# Side-chain requirements for a nanobody against a DUF4065 domain-containing protein

The target is a bacterial DUF4065 domain-containing protein, or possibly one domain of it: MIISTTITQSLFYILKNTGTCDKLKLIKLLYLADKYHLIRYGRTILNDDYYAMEYGPVGTTVKDILSFDYPTNISKNEFEYLNKLIEKTGTYDYRAKNVDISLDMLSETDIEALDFIIKTFGDKESFELSEYTHKYPEWAQYEDLLKNGVTKRIHLRTEEFLSVLGDDDPIKMPDEHIDESRKILKSNTSYA

The starting binder is a nanobody of 122 residues: QVQLVESGGGSAQPGGSLRLSCAVSGSDFIVYSMGWFRQAPGKQRELVARIKRGGGSINYADSVKGRFTISRDNGWNTVYLQSNSLKPEDSAVYYCNVKGLLFDTLESEDYWGQGTQVTVSS

In silico complex, binder last:
Amino acid sequence: MIISTTITQSLFYILKNTGTCDKLKLIKLLYLADKYHLIRYGRTILNDDYYAMEYGPVGTTVKDILSFDYPTNISKNEFEYLNKLIEKTGTYDYRAKNVDISLDMLSETDIEALDFIIKTFGDKESFELSEYTHKYPEWAQYEDLLKNGVTKRIHLRTEEFLSVLGDDDPIKMPDEHIDESRKILKSNTSYA
Amino acid sequence: QVQLVESGGGSAQPGGSLRLSCAVSGSDFIVYSMGWFRQAPGKQRELVARIKRGGGSINYADSVKGRFTISRDNGWNTVYLQSNSLKPEDSAVYYCNVKGLLFDTLESEDYWGQGTQVTVSS
């Protein structure tokens, strides 16, 4: 419930600011927002489970929410909240409903990440975003396995998102900042 | 159900031209790439040309660069191969290939046409 509420609010915020998006685009924008937030602040926004797939990283809880498939993939309460905020306008297209809601699950830094991703990537086509995500080391290390059909998906550890980025990448931070974020991530996930 | 219908094959003289077409129809998938492969008798199937969505990258086999042009319609429902300056070594069965994203799973699928014969006389 809490994770799905955060995801639904994040989707609503993106759709309100970008207009209609397809399923692939939303999945890529939320992956990029999580990557941005992790690099800068040492945590993801969504706390989703990520897999590398042929068309780039996929958050599986986001994928399930976007199915609108009650009761198979999501609960009644999740579907009702989702349906309050977001309209499925086609087989794979979505738009924000015209409602006023509190974004009470999104912190100021969560909104910063979403705003940045909307501004930087929000006008890009979904397969363009897919190709863009292939450049990141967390996906690129598995390219041969995914494109040769050895496997359809490989689990991504959250710490892999903290890979060294090229100098011109818009979400890059200095190495010492990324090291600090890595320490924050480890301290939050070192309990077992 | 996904259906691929190839057309435009046949015979040509050396230096001639052929235009291959492949129409994609069917179900709940999104086309990621479309392309052409070919297979001559006794040889392995090889890539001829491919066009991908997302930045529009185009790949050609070295043996056809400058002579073949791949294109597609705006809706990604049809891919074309304009094959100019044909050589006898271009003779092969040409197969349309479509790679798509399955909507529900976000997994990839490959679809193949039945093949169309291209014969360039020696």

The site combines target helices bearing Lys23, Leu24, Ile27, Lys63, Phe127, Glu128 and Glu131, a strand bearing Val58, and loops bearing Asp22, Met53, Glu54, Tyr55, Thr91, Tyr92 and Lys152. Residues are numbered sequentially along each chain, without an antibody numbering scheme. All structures and outcomes here are computed predictions, not measurements. Each round mutates the best design so far, called the reference.

Round 1. Per the model, glycine 100 to alanine in CDR3 probably enhances recognition of the target. The starting nanobody cannot be placed reliably, whereas the mutant can, although Ala100 makes no lasting contact with the target. Alanine allows less backbone freedom than glycine, so it may help by steadying the loop. The mutant becomes the reference.

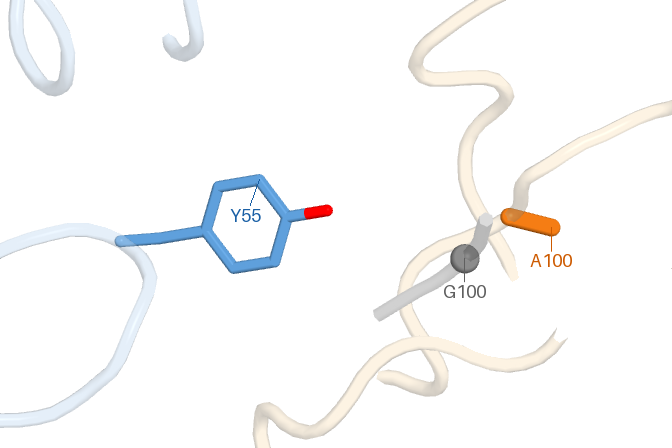
Glycine 100 to alanine near target Tyr55, with the old side chain in gray, the new in orange and target residues in blue. These views use one predicted model apiece and draw its polar contacts as dashes; the text goes by what most predictions agree on, which may be fewer bonds.

Round 2. The binder with phenylalanine 103 to isoleucine in CDR3 is a far weaker predicted hit than the reference. Phe103 rests against target Asp22, Lys23 and Tyr92, and its backbone hydrogen-bonds to Lys23. With isoleucine, no dependable binding arrangement emerges, suggesting that this reference relies on the broad aromatic ring. The mutation is dropped.

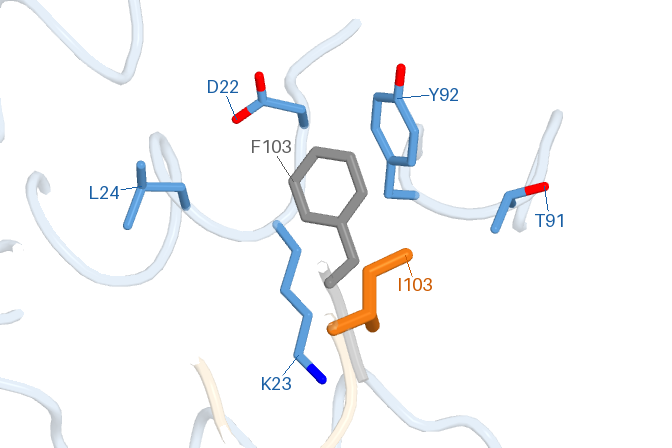
Phenylalanine 103 to isoleucine, with target Asp22, Lys23 and Tyr92.

Round 3. The sequence containing phenylalanine 103 to leucine is predicted to bind more loosely. The binder's placement again becomes uncertain. Leucine is hydrophobic and branches differently from isoleucine, yet neither appears to replace the ring against target Tyr92 in this background. The reference stands.

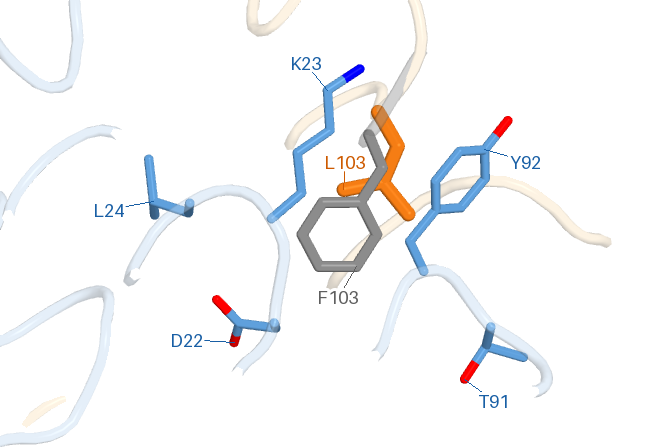
Phenylalanine 103 to leucine, with target Asp22, Lys23 and Tyr92.

Round 4. With tyrosine 32 to valine in CDR1 and arginine 53 to leucine in CDR2, predicted affinity is neither gained nor lost. Val32 keeps the packing against target Tyr55 and Phe127, while Leu53 still meets Phe127 but gives up the salt bridge to Glu125. Elsewhere, binder Ile30 and Leu101 leave Phe127, and binder Glu109 pairs with target Lys152, among other shifts that may cancel out. Neither mutation is kept.

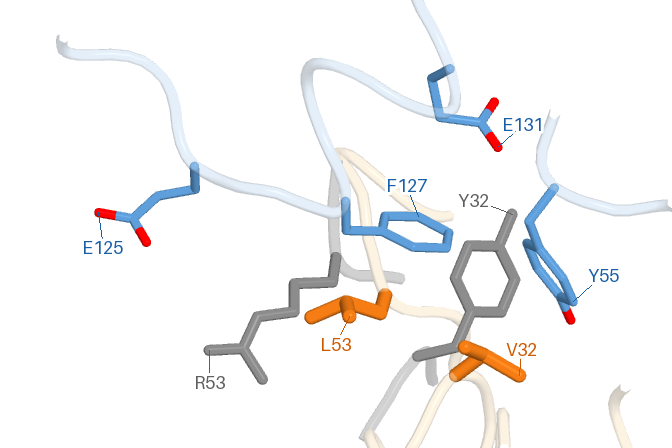
Tyrosine 32 to valine and arginine 53 to leucine, with target Tyr55, Glu125 and Phe127.

Round 5. Swapped into the reference, isoleucine 30 to methionine in CDR1 and leucine 101 to methionine in CDR3 greatly boost modelled binding. Both positions keep their contact with target Phe127, position 101 stays against Tyr55, and both now reach target Leu24. Long, flexible methionines plausibly fill this hydrophobic patch better, outweighing a lost salt bridge between binder Glu107 and target Lys152. Their contributions cannot be separated, and both are carried forward.

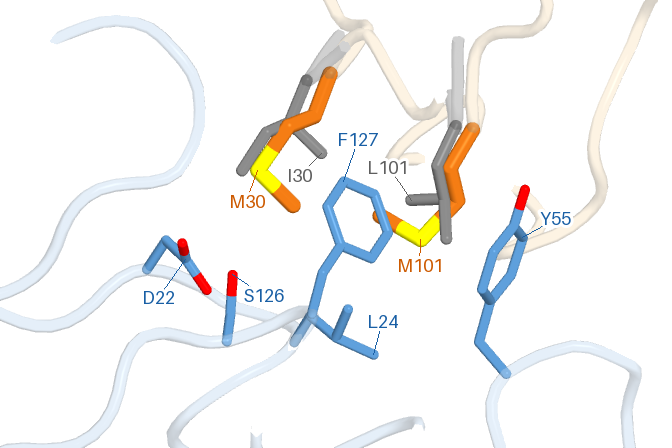
Isoleucine 30 to methionine and leucine 101 to methionine, with target Leu24, Tyr55 and Phe127.

Round 6. For methionine 30 to valine with aspartate 104 to isoleucine in CDR3, the affinity prediction is a steep decline from the reference. The shorter Val30 retains target Phe127 but loses Leu24. Asp104 hydrogen-bonds to target Tyr92 and, through the backbone, to Lys63, whereas Ile104 only grazes them. Either loss could be responsible, and the return of the salt bridge to target Lys152 does not compensate. Both mutations are discarded.

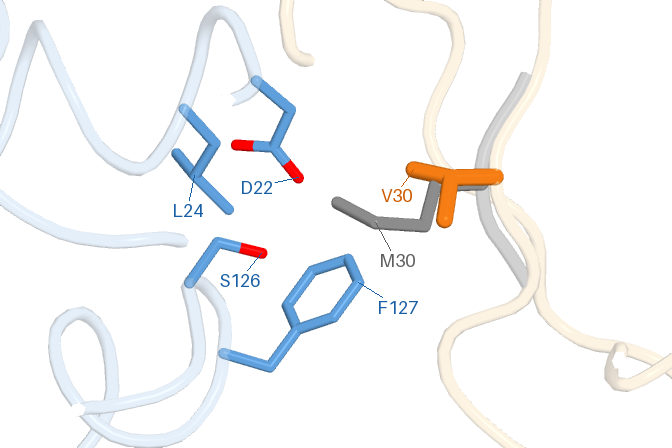
Methionine 30 to valine, with target Leu24 and Phe127.

Round 7. According to the model, glutamate 107 to valine in CDR3 probably impairs recognition. Both residues lie against target Lys152, so the local contacts do not explain the decline. Binder Ser108 gains a backbone hydrogen bond to target Glu54, while binder Arg53 loses its salt bridge to target Glu125, hinting at a wider adjustment. Glu107 stays.

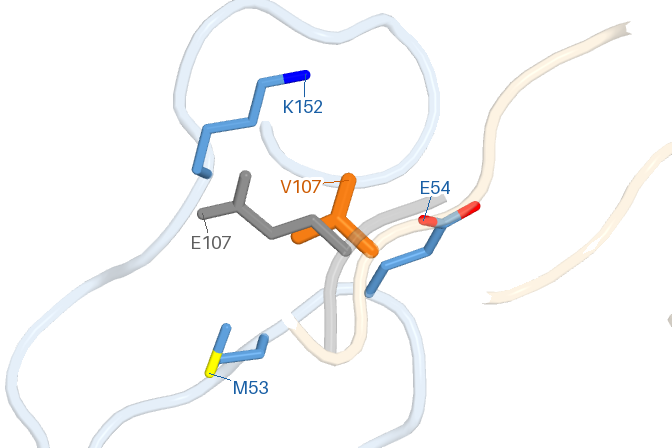
Glutamate 107 to valine, with target Met53, Glu54 and Lys152.

Round 8. The binder with aspartate 28 to glycine in CDR1 is predicted to be a hit comparable to the reference. Packing against target Tyr92 dwindles to a marginal touch, which suggests that this contact contributes little. The reference is unchanged.

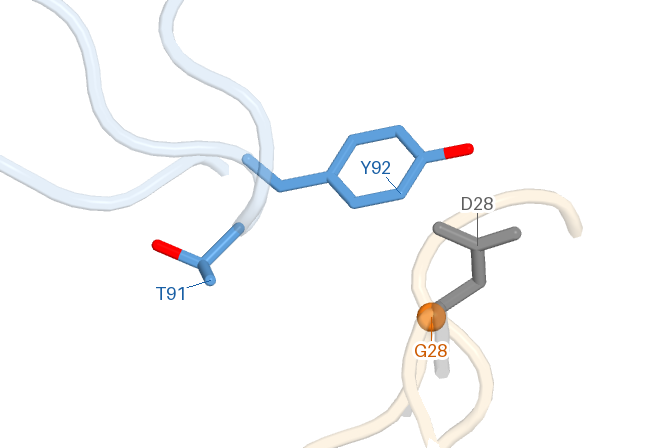
Aspartate 28 to glycine, with target Thr91 and Tyr92.

Round 9. The sequence containing serine 108 to isoleucine in CDR3 is expected to bind far more loosely. Ser108 hydrogen-bonds to target Glu54 and sits against Tyr55, but the mutant cannot be positioned with confidence. A bulky, branched side chain may not fit so close to this target loop. Serine is retained.

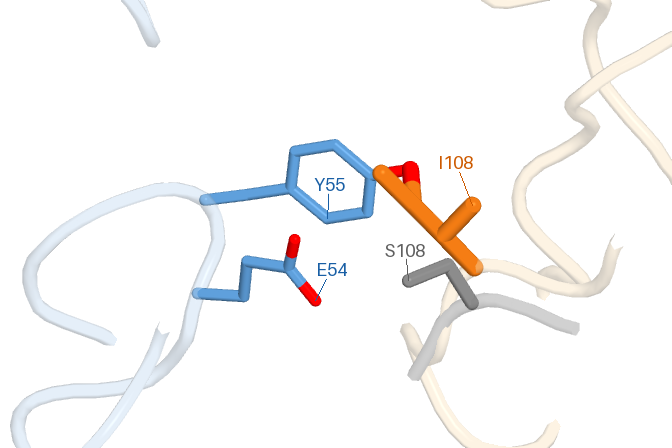
Serine 108 to isoleucine, with target Glu54 and Tyr55.

Round 10. As a result of tyrosine 32 to aspartate and phenylalanine 103 to isoleucine, predicted affinity is gained. Asp32 still contacts target Tyr55 and Phe127, and trades a hydrogen bond to Glu131 for one to Tyr55, despite lying near the like-charged Glu54. Ile103 keeps the backbone bond to target Lys23 and the packing against Tyr92. Binder Lys52 now pairs with target Glu131, and binder Met30 exchanges target Leu24 for Asp22 and Tyr92. The contrast with round 2 suggests that Ile103 depends on its surroundings, perhaps Asp32, the methionines or both. The pair enters the reference.

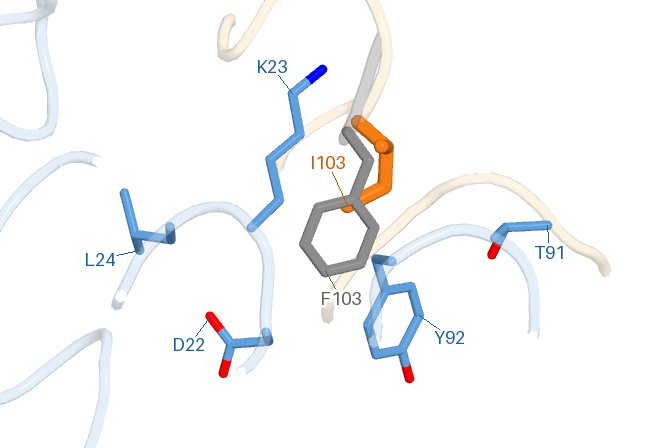
Phenylalanine 103 to isoleucine, with target Asp22, Lys23, Leu24 and Tyr92.

Round 11. Per the model, serine 108 to glycine probably leaves recognition intact. Glycine loses the contact with target Tyr55 but bonds to Glu54 through the backbone, and binder Asp32 no longer sits close to that acid. Alongside round 9, this suggests that small size matters more than the hydroxyl. The reference keeps serine.

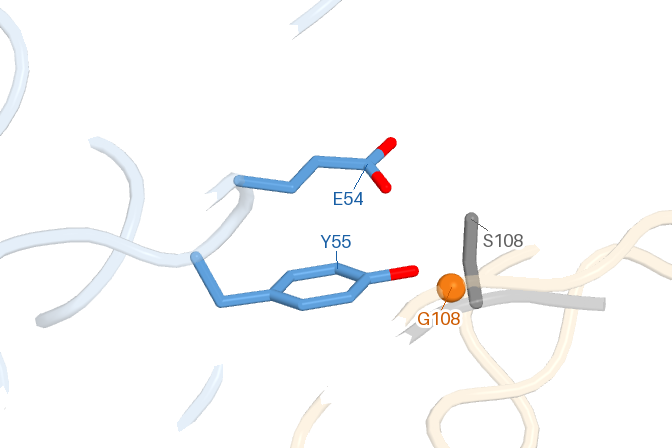
Serine 108 to glycine, with target Glu54 and Tyr55.

Round 12. The binder with lysine 99 to arginine and serine 108 to glycine, both in CDR3, is a modelled hit on a par with the reference. Arginine preserves the salt bridge to target Glu54, and glycine again supplies a backbone bond to it. Either positive side chain seems to serve at position 99. Neither mutation is adopted.

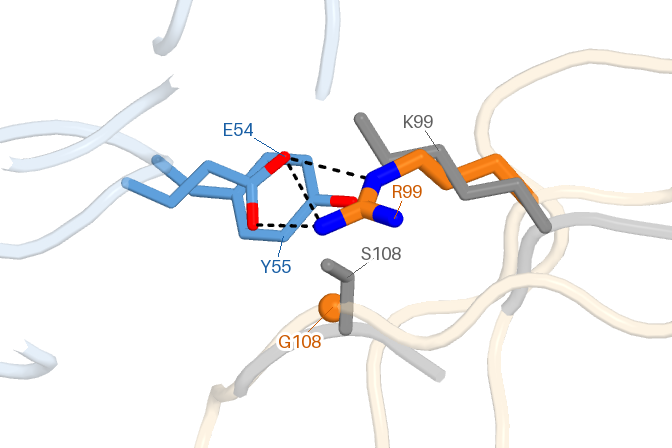
Lysine 99 to arginine and serine 108 to glycine, with target Glu54 and Tyr55.

Round 13. The sequence containing glycine 55 to lysine in CDR2 is predicted to bind about as tightly as the reference. Binder Gly55 has no persistent contact, and lysine merely brushes target Glu131. The charges are complementary, but no salt bridge forms, which may explain the lack of benefit. Glycine remains.

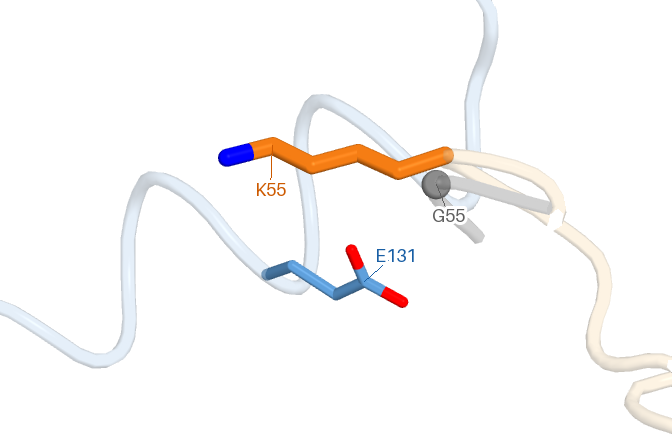
Glycine 55 to lysine, with target Glu131.

Round 14. With aspartate 28 to glycine, now in the newer reference, computed affinity is neither gained nor lost. Both residues only skim target Thr91, consistent with the peripheral role suggested by round 8. The mutation is not retained.

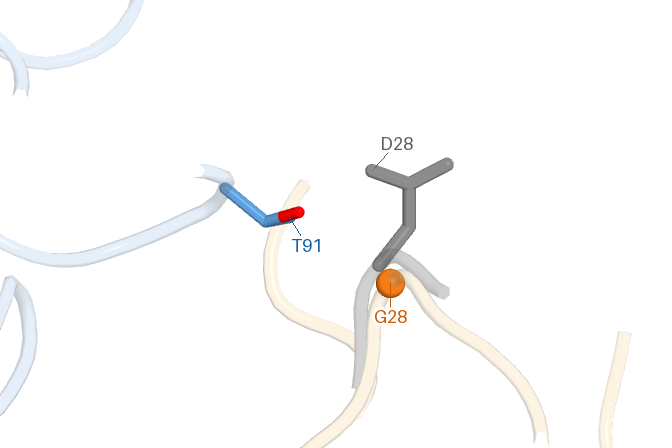
Aspartate 28 to glycine, with target Thr91.

Round 15. Introduced into the reference, aspartate 28 to serine and glycine 54 to leucine in CDR2 do not appreciably alter predicted binding. Position 28 stays at the edge of target Thr91. Leu54 settles against target Glu128 and Glu131, where glycine makes little contact, but binder Lys52 loses its salt bridge to Glu131 and binder Leu106 leaves target Lys23. The new packing may simply offset these losses, and the reference stands.

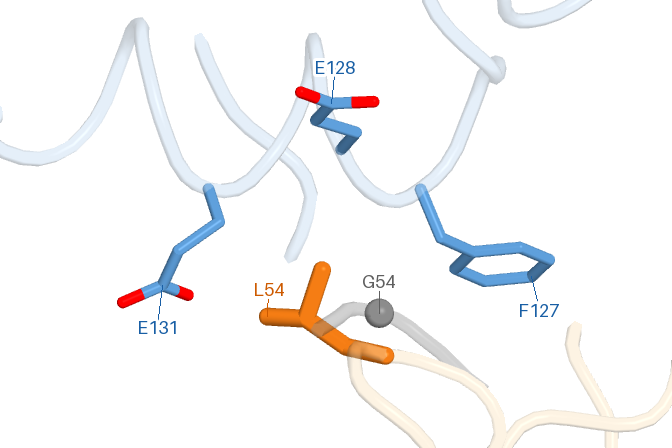
Glycine 54 to leucine, with target Phe127, Glu128 and Glu131.

Round 16. For glutamate 107 to tyrosine, the affinity prediction shows no real departure from the reference. The ring keeps the contact with target Lys152 and adds Met53, without evident benefit. Negative charge thus seems dispensable here, and the decline in round 7 may instead reflect valine's short, branched shape or the earlier background. Glutamate is kept.

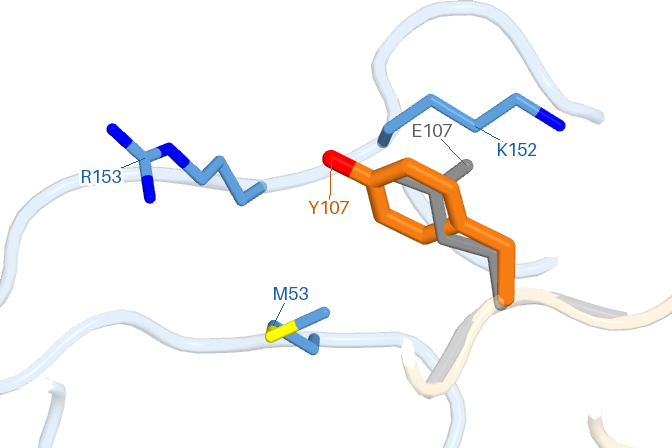
Glutamate 107 to tyrosine, with target Met53, Lys152 and Arg153.

Round 17. In the model, phenylalanine 29 to histidine in CDR1 with leucine 106 to isoleucine in CDR3 probably impairs recognition. Position 29 hardly meets target Tyr92 in either form. Ile106 keeps target Lys23 and Lys63 but exchanges Val58 for Ile27 and Tyr55, while binder Asp104 loses its backbone bond to Lys63. Branching nearer the backbone may displace the loop, although histidine could also contribute. Both mutations are set aside.

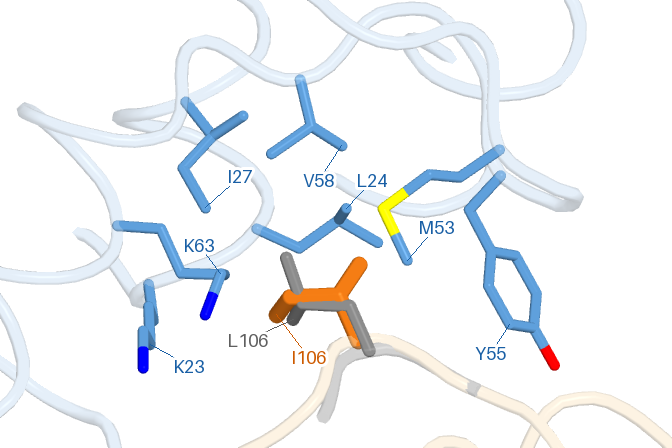
Leucine 106 to isoleucine, with target Lys23, Ile27, Tyr55, Val58 and Lys63.

Round 18. The binder with isoleucine 103 to valine and serine 108 to glycine is a predicted hit similar to the reference. Val103 preserves the backbone bond to target Lys23 and the packing against Tyr92, and Gly108 again bonds to target Glu54. A smaller branched residue apparently suffices at position 103 in this setting. The reference is not replaced.

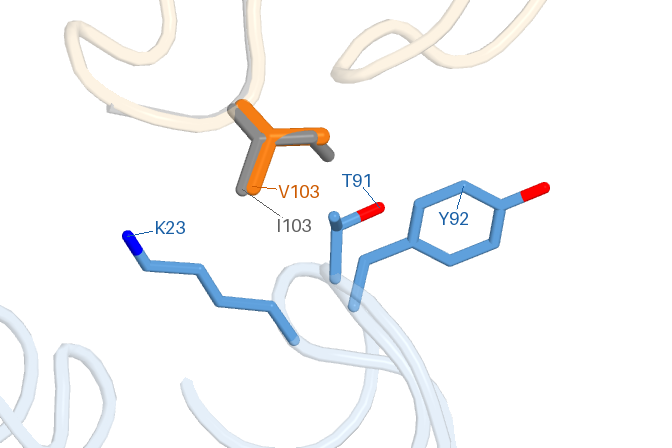
Isoleucine 103 to valine, with target Lys23, Thr91 and Tyr92.

The best design overall comes from round 10 and carries Met30, Asp32, Ala100, Met101 and Ile103. Its interface is modelled with confidence, and its predicted binding is far better than that of the starting nanobody.

Its sequence is: QVQLVESGGGSAQPGGSLRLSCAVSGSDFMVDSMGWFRQAPGKQRELVARIKRGGGSINYADSVKGRFTISRDNGWNTVYLQSNSLKPEDSAVYYCNVKAMLIDTLESEDYWGQGTQVTVSS

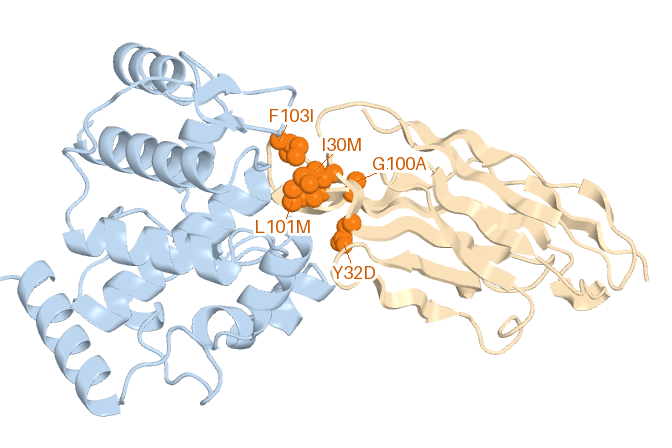
The final complex, with the target in pale blue, the binder in pale orange and the side chains that differ from the start as orange spheres.

The predictions favor a binder that covers target Leu24, Tyr55 and Phe127 with flexible hydrophobic side chains, here Met30 and Met101 together, with alanine rather than glycine at position 100. They also favor Asp32 combined with Ile103, which respectively hydrogen-bond to target Tyr55 and lie against target Tyr92. Around this core, target Glu54 is met by a positive residue at 99 and a small one at 108. Binder Lys52 pairs with target Glu131, and binder Asp104 and Leu106 engage target Lys63. Binder positions 28, 54 and 55 tolerate the mutations tried but offer no predicted gain.

The predictions argue against isoleucine at 108, valine at 107, Val30 combined with Ile104, and His29 combined with Ile106. They also disfavor removing the ring at 103 without the accompanying mutations at 30, 32 and 101, so a side chain at this interface is best judged together with its neighbors.